# Designing a minibinder against the Boloprevirus coat protein

The target was the coat protein of Boloprevirus, or possibly one domain of it, and the binder was an 81-residue miniprotein.

Target sequence: MITNMANLALVDKAATPVTHQFTPAPSANGLPRWVDKEHNGGIAIGYAQVSYRIKEPVNGNGLYRHSLDFVFPKVDTTVPARPVLAGISRAKVEFTFPDVLNDQERKDIVQMVHMTLFQGSASTLGDNIAVQAQPY

Starting binder: GSIDYEFDPKTGQIRANVNFDDGELYIAAIYPDKDGELRINIADLPEGEERDEVRDALVSLAEEVAEKYGLTIPEDIFIDN

Here is the predicted structure of the unmutated complex.
């Protein structure tokens, strides 16, 4: 459980795995945000980021929404003096929890989401997403 | 909605963080492209009226930053959606 903002250390799937440090950089509205300023060689338009938001229920429906948003710009440096954005990838994980759930029930769902991508070094759907290949 | 940004005077680039009214956080960028033309990239923003408002605000931001740093804005500004 994260109570104070500290670095978010995320490990990739390179042949030799690399740890990427996302440093705390809360948004202007105080939302939890972490930025990897080394992504794309430190080019500012290419910083990667992770953000977290809780949305309280609206209209009394008792639904809490949690979003975890990942942003990974890709920078084209073929003209080194003029780096440009080639594209922006976004990954979003959203949880919608009715207020009848307890902490353990929510934790179990979060764990199962984690395991649908990878289980340790083994892939579940993680490689399917990476190679863009639907299972059959 | 609000925008905060970082300007890098070495490259002429602006990295923007855009808060939408629904509380979602997106990114945008303003930078010279390979040919020196000014680009505003809003591809991370969802389509709609708020995206159009943010696009206009980013044009104004580019003008504000250029004035502050004594830079000239090209006549044409290209939008990447």
């Amino acid at each position: 459980m994260i109570t104070n903002m500290a670095n978010l250390a995320l490990v990739d799937k390179a042949a030799t795995p690399v740890t990427h440090q996302f440093t705390p950089a809360p948004s202007a509205n105080g939302l939890p945000r972490w930025v990897d300023k080394e992504h794309n060689g430190g080019i500012a338009i290419g910083y990667a980021q992770v953000s977290y938001r809780i949305k309280e229920p609206v209209n009394g429906n008792g639904l809490y929404r949690h979003s975890l948003d990942f942003v990974f710009p890709k920078v084209d440096t073929t003209v080194p003096a003029r780096p440009v954005l080639a594209g922006i990838s976004r990954a979003k994980v959203e949880f919608t929890f009715p207020d009848v759930l307890n902490d353990q029930e929510r934790k179990d769902i979060v764990q199962m989401v984690h395991m649908t991508l990878f289980q340790g070094s083994a892939s579940t759907l993680g490689d399917n997403i990476a190679v863009q290949a639907q299972p059959y | 909605g609000s925008i905060d940004y970082e300007f890098d005077p070495k490259t002429g680039q602006i990295r923007a963080n855009v808060n939408f009214d629904d509380g979602e956080l997106y990114i945008a960028a303003i930078y010279p492209d390979k040919d020196g033309e000014l680009r505003i990239n809003i591809a991370d923003l969802p389509e709609g009226e708020e995206r159009d408002e943010v696009r206009d605000a980013l044009v104004s931001l580019a003008e504000e930053v250029a004035e502050k740093y004594g830079l000239t804005i090209p006549e044409d500004i290209f939008i990447d959606n």

The site spanned several target strands, which presented basic residues (R33, R53, K55, R90, K92), nonpolar ones (V71, P73, V84, L85, I88), and Y47, Q49 and D76. Target loops around N29, I45 and P83 completed it. The binder lay against this surface mainly with its own strands.

The structures and binding effects described here are plausible, but computed rather than measured. Each step mutated the best design so far, called the parent sequence, which changed only when a variant improved on it.

## 1. G23F

Binder G23, in the third strand, made a backbone hydrogen bond to target R53. G23F was expected to weaken the complex, and the variant could not be placed reliably. Glycine may have allowed a close approach or backbone shape that phenylalanine could not.

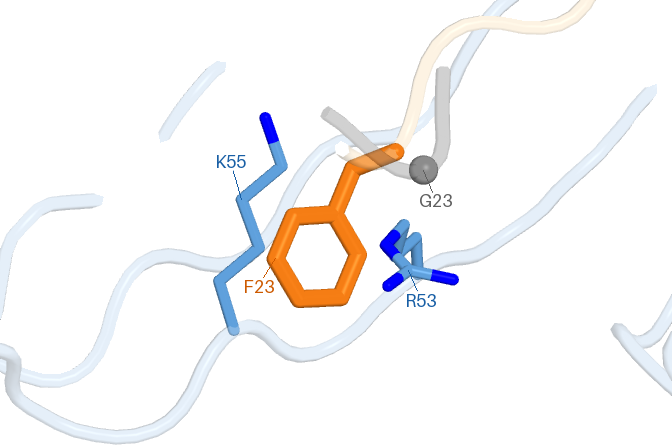
G23F overlaid on the parent's pose near target R53 and K55, with the old side chain gray, the new one orange and target residues blue. Throughout, dashed lines are the polar contacts of just the one model drawn; some don't hold up in repeat predictions, and the text doesn't count them.

## 2. D22I

Binder D22, in the adjoining loop, only grazed target R53 and K55. Here isoleucine sharply lowered predicted binding and left the pose uncertain. Such faint contacts hardly explained the loss, although aspartate may have supported the turn or complemented the nearby positive charge.

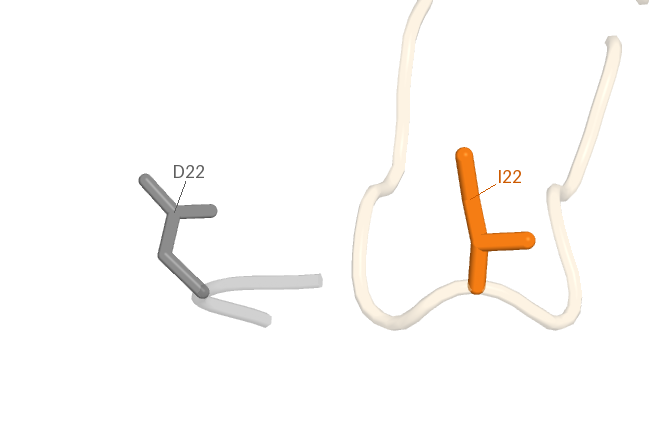
D22I overlaid on the parent's pose, with no target residue near enough to draw.

## 3. Q13N

Binder Q13, in the second strand, rested against target I45. The Q13N variant was predicted to engage the target more strongly than the parent sequence did, and was carried forward. N13 kept the I45 contact, while binder T11 reached target P83 and binder R15 reached target A44 and I45. Binder D4 lost its hydrogen bond to the backbone of target A28. The shorter amide perhaps let its neighbors settle closer to the target loops.

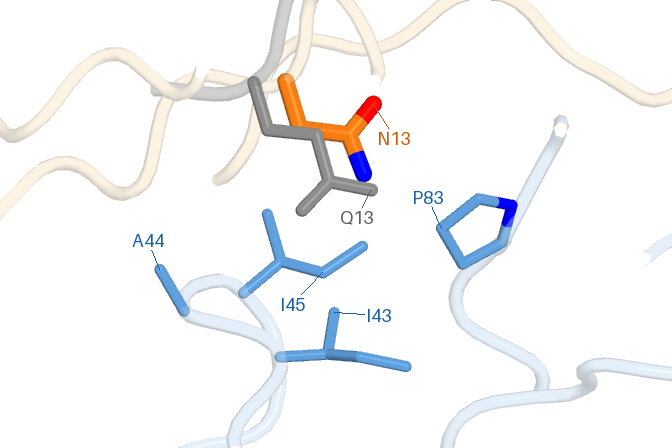
Q13N beside target I43, A44, I45 and P83.

## 4. D44W

Binder D44, a loop residue, lay against target I88 and formed a salt bridge with target R90. D44W was expected to weaken the complex greatly, and no dependable pose emerged. Removing the arginine's charge partner and adding a bulky ring could each have contributed.

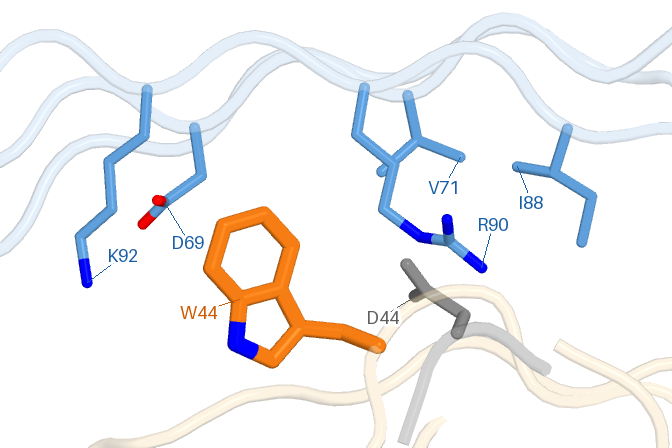
D44W with target V71, I88, R90 and K92.

## 5. K34S

From its loop, binder K34 formed a salt bridge with target D76, hydrogen-bonded to T78 and lay across V79 and V84. Here serine lowered predicted binding. Only the V79 contact survived, suggesting that lysine served through both its charged tip and its long nonpolar stem.

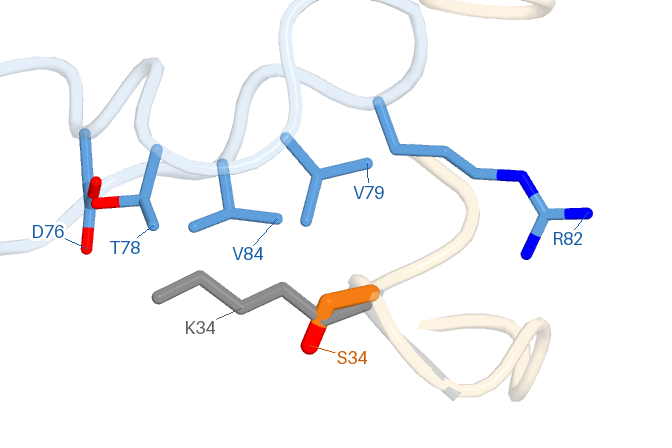
K34S with target D76, T78, V79 and V84.

## 6. G36Q

Binder G36, in the fourth strand, brushed target R82. In the model, the G36Q variant bound less strongly than the parent sequence. Q36 still only brushed R82. Binder D8 and N13 gained hydrogen bonds to the backbone of target A44 and P83, respectively, but binder K34 lost its bond to target T78. Replacing glycine may have disturbed the neighboring lysine loop.

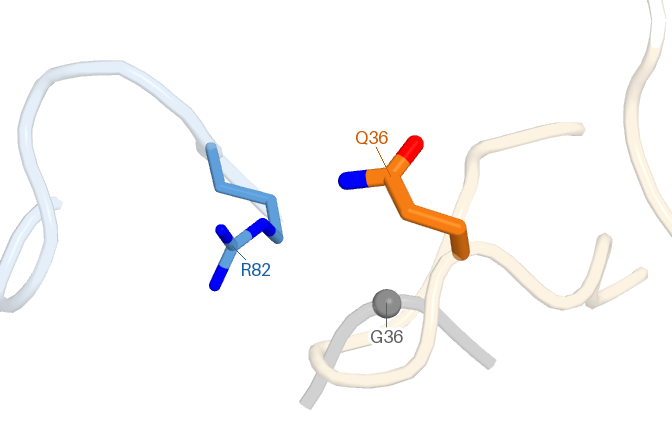
G36Q near target R82.

## 7. P32R, D33N and D44E

In the third strand, binder P32 leaned on target R82 and binder D33 made a backbone hydrogen bond to it, while binder D44 paired with target R90. Together, the mutations were expected to weaken the complex severely, and the pose became unreliable. P32R put a positive charge near R82 and D44E lengthened a salt-bridging side chain, but their effects could not be separated from each other or from D33N.

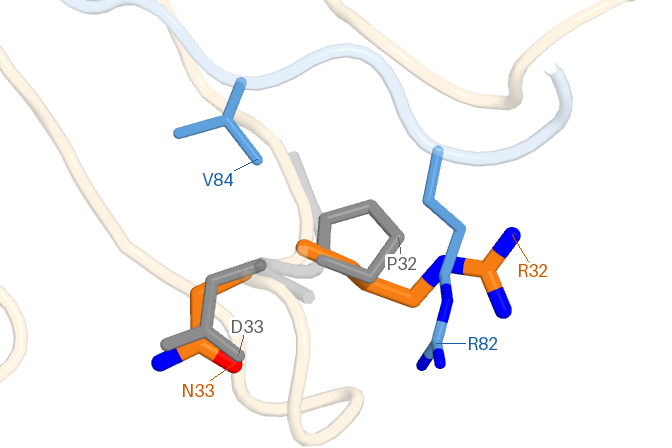
P32R and D33N with target R82 and V84.

## 8. E24F

Binder E24, in the third strand, formed salt bridges with target R53 and K92, despite lying near the like-charged target D69. Here phenylalanine lowered predicted binding substantially. The ring lay against target S67, D69 and K92, but the salt bridges were gone, as was the distant one between binder K34 and target D76. Charge pairing apparently mattered more than added surface or relief from D69.

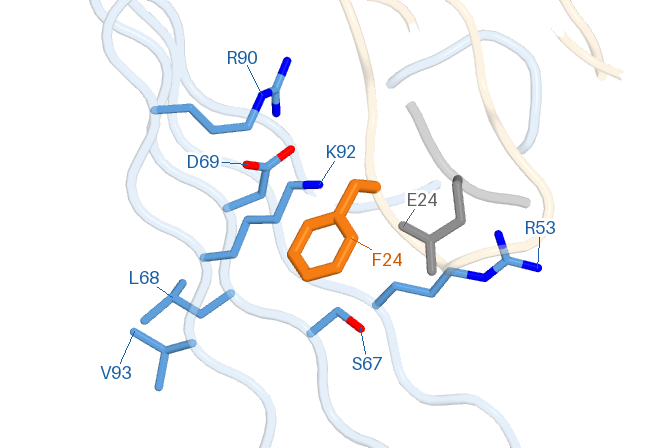
E24F among target R53, S67, D69 and K92.

## 9. E24Y

Binder E24, with its salt bridges to target R53 and K92, was next changed to tyrosine. This variant was predicted to engage the target far less strongly than the parent sequence did, and its placement was uncertain. A hydroxyl on the ring seemed to be no substitute for a negative charge.

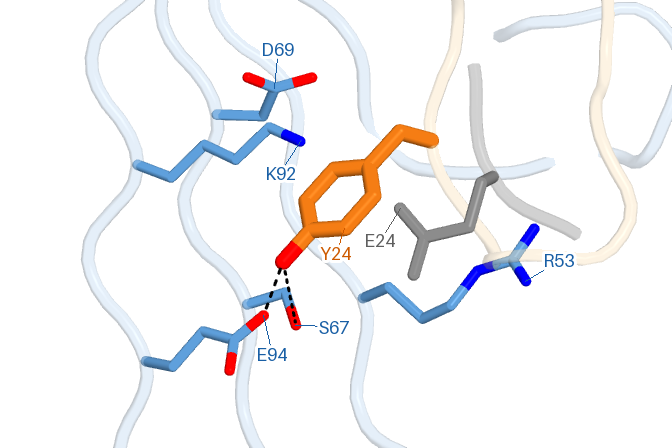
E24Y among target R53, D69, K92 and E94.

## 10. N17P, K34R and D35E

Binder N17, in the second strand, hydrogen-bonded to target R33. Binder K34 held target D76, T78, V79 and V84, and binder D35 skimmed target R82. The combination was expected to weaken the complex greatly and gave no trustworthy pose. Proline, which lacks a backbone NH and often disrupts strands, was a plausible cause, though it was not tested alone.

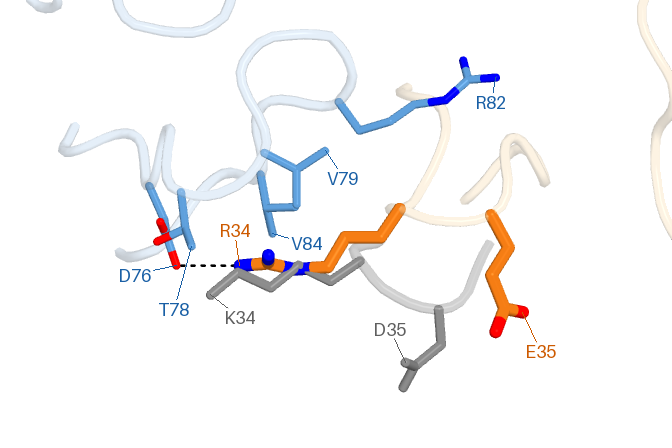
K34R and D35E with target D76, T78, V79, R82 and V84.

## 11. N41Y

Binder N41, in the fourth strand, sat against target L85. Here tyrosine caused a large drop in predicted binding, with no well-defined pose. Although a leucine can welcome an aromatic neighbor, there may have been too little room for the ring.

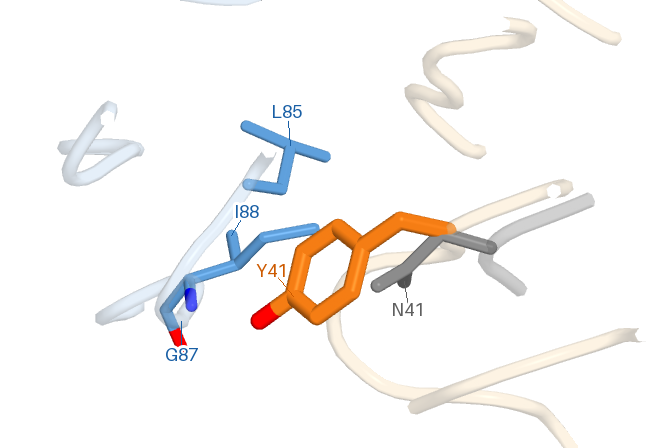
N41Y overlaid on the parent's pose beside target L85, G87 and I88.

## 12. T11Y

Binder T11, in the loop between the first two strands, touched target P83. The T11Y variant engaged the target far more strongly in the model, and became the parent sequence. Y11 kept P83 and extended to target I43 and A81. The ring probably covered a nonpolar patch that threonine was too short to span.

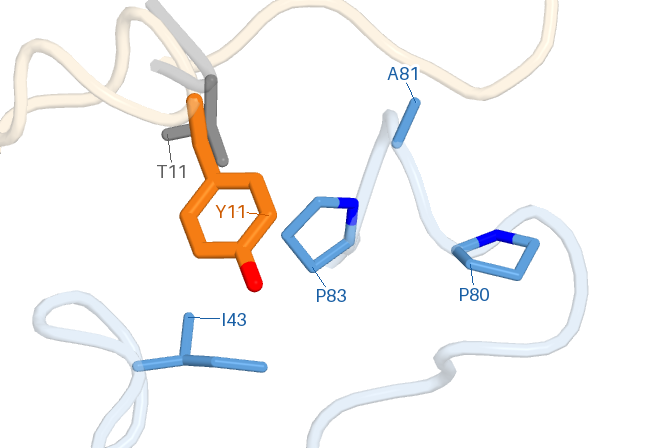
T11Y with target I43, P80, A81 and P83.

## 13. N19H, G23E and Y31M

Binder N19, in the second strand, grazed target N29, and binder G23 grazed target L31 and R53. Binder Y31, in the third strand, nestled against target I45, V84 and L85. These mutations were expected to weaken the complex. H19 hydrogen-bonded to target S27 and met N29, E23 made only faint contacts, and M31 kept V84 and L85 but lost I45. Losing the ring or the glycine could have outweighed the histidine's new contacts.

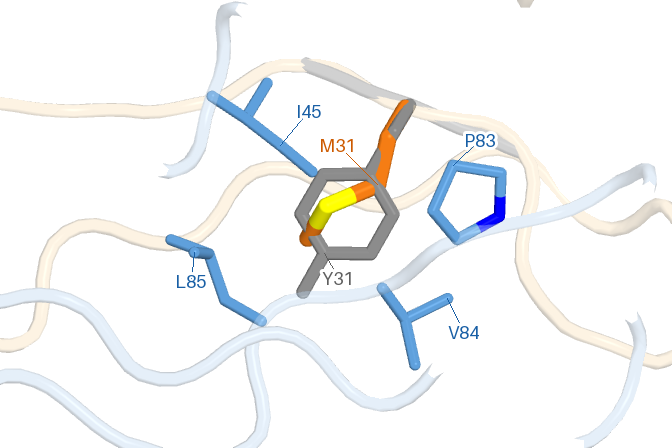
Y31M with target I45, V84 and L85.

## 14. K34E

Binder K34 still paired with target D76 and contacted T78, V79, R82 and V84. Here reversing its charge lowered predicted binding. E34 retained only a glancing contact with R82. As with serine, the loss of lysine's reach and charge offered a likely explanation, and the acid might also have been repelled by D76.

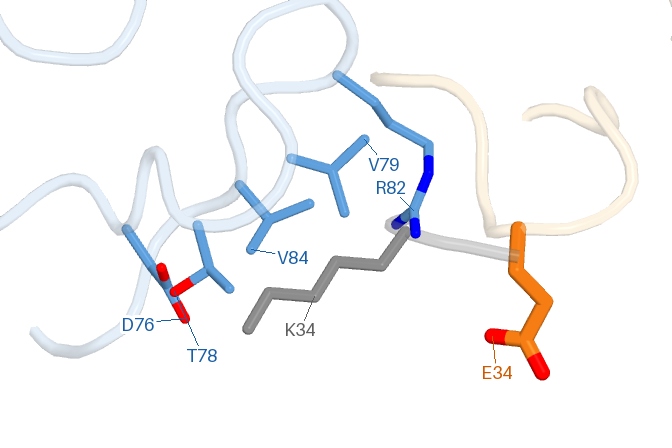
K34E with target D76, T78, V79, R82 and V84.

## 15. R15A, L25P and N41Q

Binder R15, in the second strand, lay along target A44, I45 and Y47, hydrogen-bonding to Q49 and the backbone of A44 and Y47. Binder L25, in the third strand, touched target L31 and R33 and made a backbone hydrogen bond to R90, while binder N41 met target L85.

The variant was predicted to bind far less strongly than the parent sequence. A15 lost the hydrogen bonds and the Y47 contact, and P25 kept only the R90 bond. Q41 stayed against L85 and gained a bond to its backbone. The losses at binder positions 15 and 25 probably dominated, though neither was isolated.

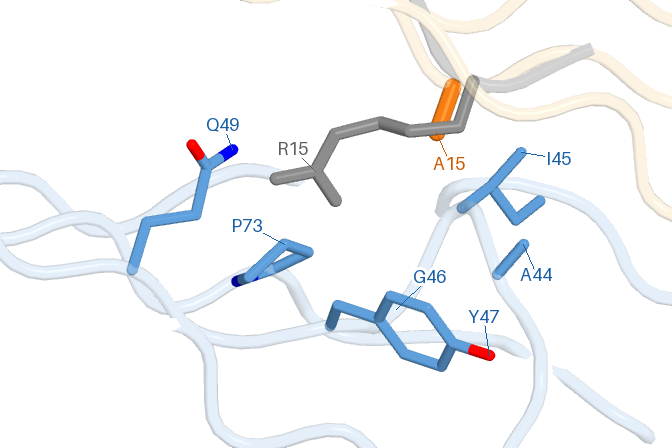
R15A with target A44, I45, Y47 and Q49.

## 16. G12V, N19E and Y26F

Binder G12, in the second strand, had no consistent target contact. Binder N19 grazed target N29, and binder Y26, in the third strand, lay against target R90. Together, the mutations were expected to strengthen the complex, and all were carried forward. E19 settled against N29 with a hydrogen bond, F26 kept R90, and V12 remained out of contact. Binder E6 also gained a hydrogen bond to target Y47. The new polar contacts may have helped, as may valine's preference for strands, but no single mutation could be credited.

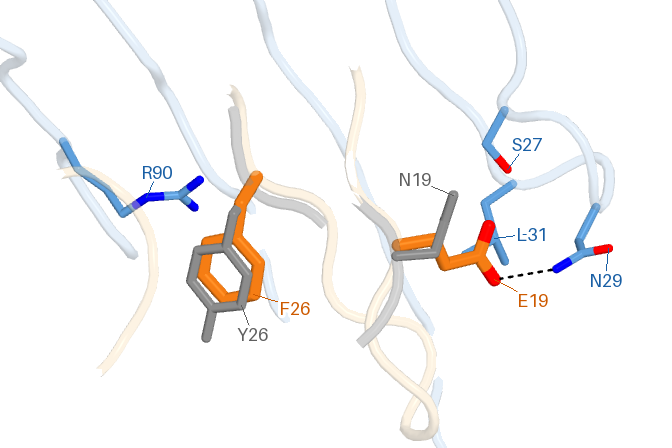
N19E and Y26F with target S27, N29, L31 and R90.

## 17. E6D, E19A and D22P

Binder E6, in the first strand, and binder E19 hydrogen-bonded to target Y47 and N29, respectively, and binder D22 made a backbone hydrogen bond to target R53. Here the combined mutations lowered predicted binding. Each bond gave way to a faint contact. The shorter side chains at 6 and 19 presumably fell short of their partners, and proline may have altered the loop, but their shares were unresolved.

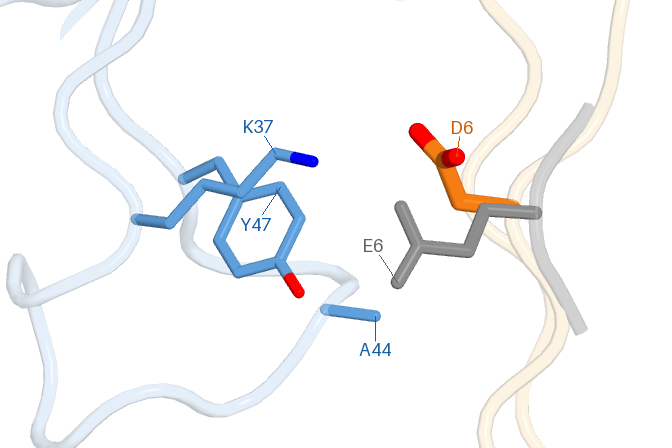
E6D with target K37, A44 and Y47.

## 18. I14L

Binder I14, in the second strand, scarcely reached target I45. The I14L variant was predicted to bind about as strongly as the parent sequence, which was retained. L14 was equally peripheral, consistent with a conservative exchange at a position that contributed little directly.

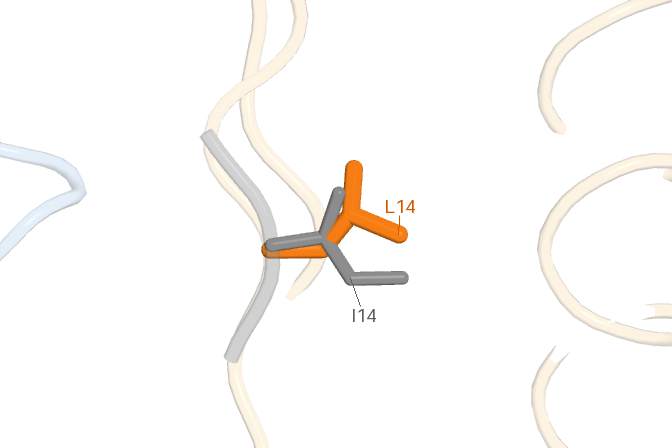
I14L, with no target residue near enough to draw.

## 19. D44F

Binder D44 still rested on target I88 and paired with target R90. D44F was expected to weaken the complex greatly. F44 lay against R90 without the salt bridge or the I88 contact, and binder R15 lost its bond to the backbone of target Y47. Taken with D44W and the combination containing D44E, this suggested a preference for a short acid.

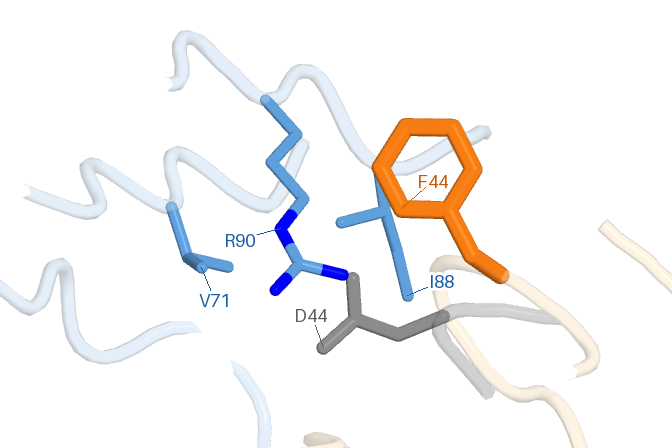
D44F with target V71, I88 and R90.

## The resulting design and the target's preferences

The best design came from step 16 and carried T11Y, G12V, Q13N, N19E and Y26F. It was predicted to bind far more strongly than the starting binder, with a confidently modelled interface.

Final binder: GSIDYEFDPKYVNIRANVEFDDGELFIAAIYPDKDGELRINIADLPEGEERDEVRDALVSLAEEVAEKYGLTIPEDIFIDN

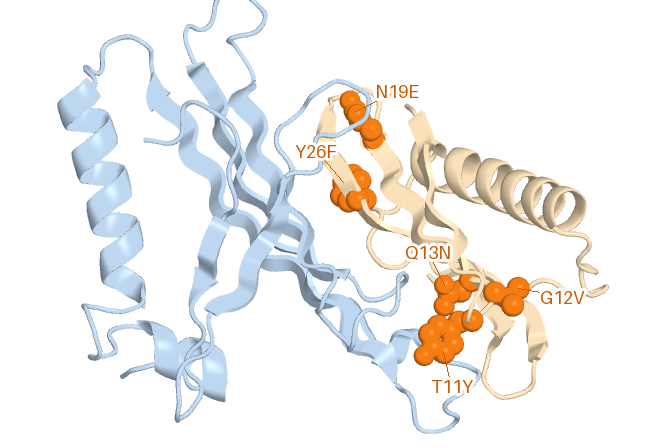
The final complex, with the target pale blue, the binder pale orange and side chains that differ from the start shown as orange spheres.

The predictions favored complementary charges: binder E24 against target K92, binder D44 against target R90, and binder K34 reaching target D76 across V79 and V84. They also favored an aromatic ring at binder position 11, over target I43 and P83, and the shorter amide N13 against target I45.

Binder L25, F26, I27, A29 and Y31 supplied a nonpolar strand across target L31, R90, V71, I88, I45 and L85. Binder E6, R15, N17 and E19 added hydrogen bonds to target Y47, Q49, R33 and N29. Evidence for these positions came only from combined mutations or modelled contacts, so their individual importance was less certain.

The predictions argued against aromatic rings at binder positions 23, 24, 41 and 44, against shortening or reversing the charge of K34, and against isoleucine at 22 or glutamine at 36. Every combination that introduced a proline also fared worse. Added bulk was favored where it covered accessible nonpolar surface, and disfavored where it displaced a salt bridge or a glycine near the target.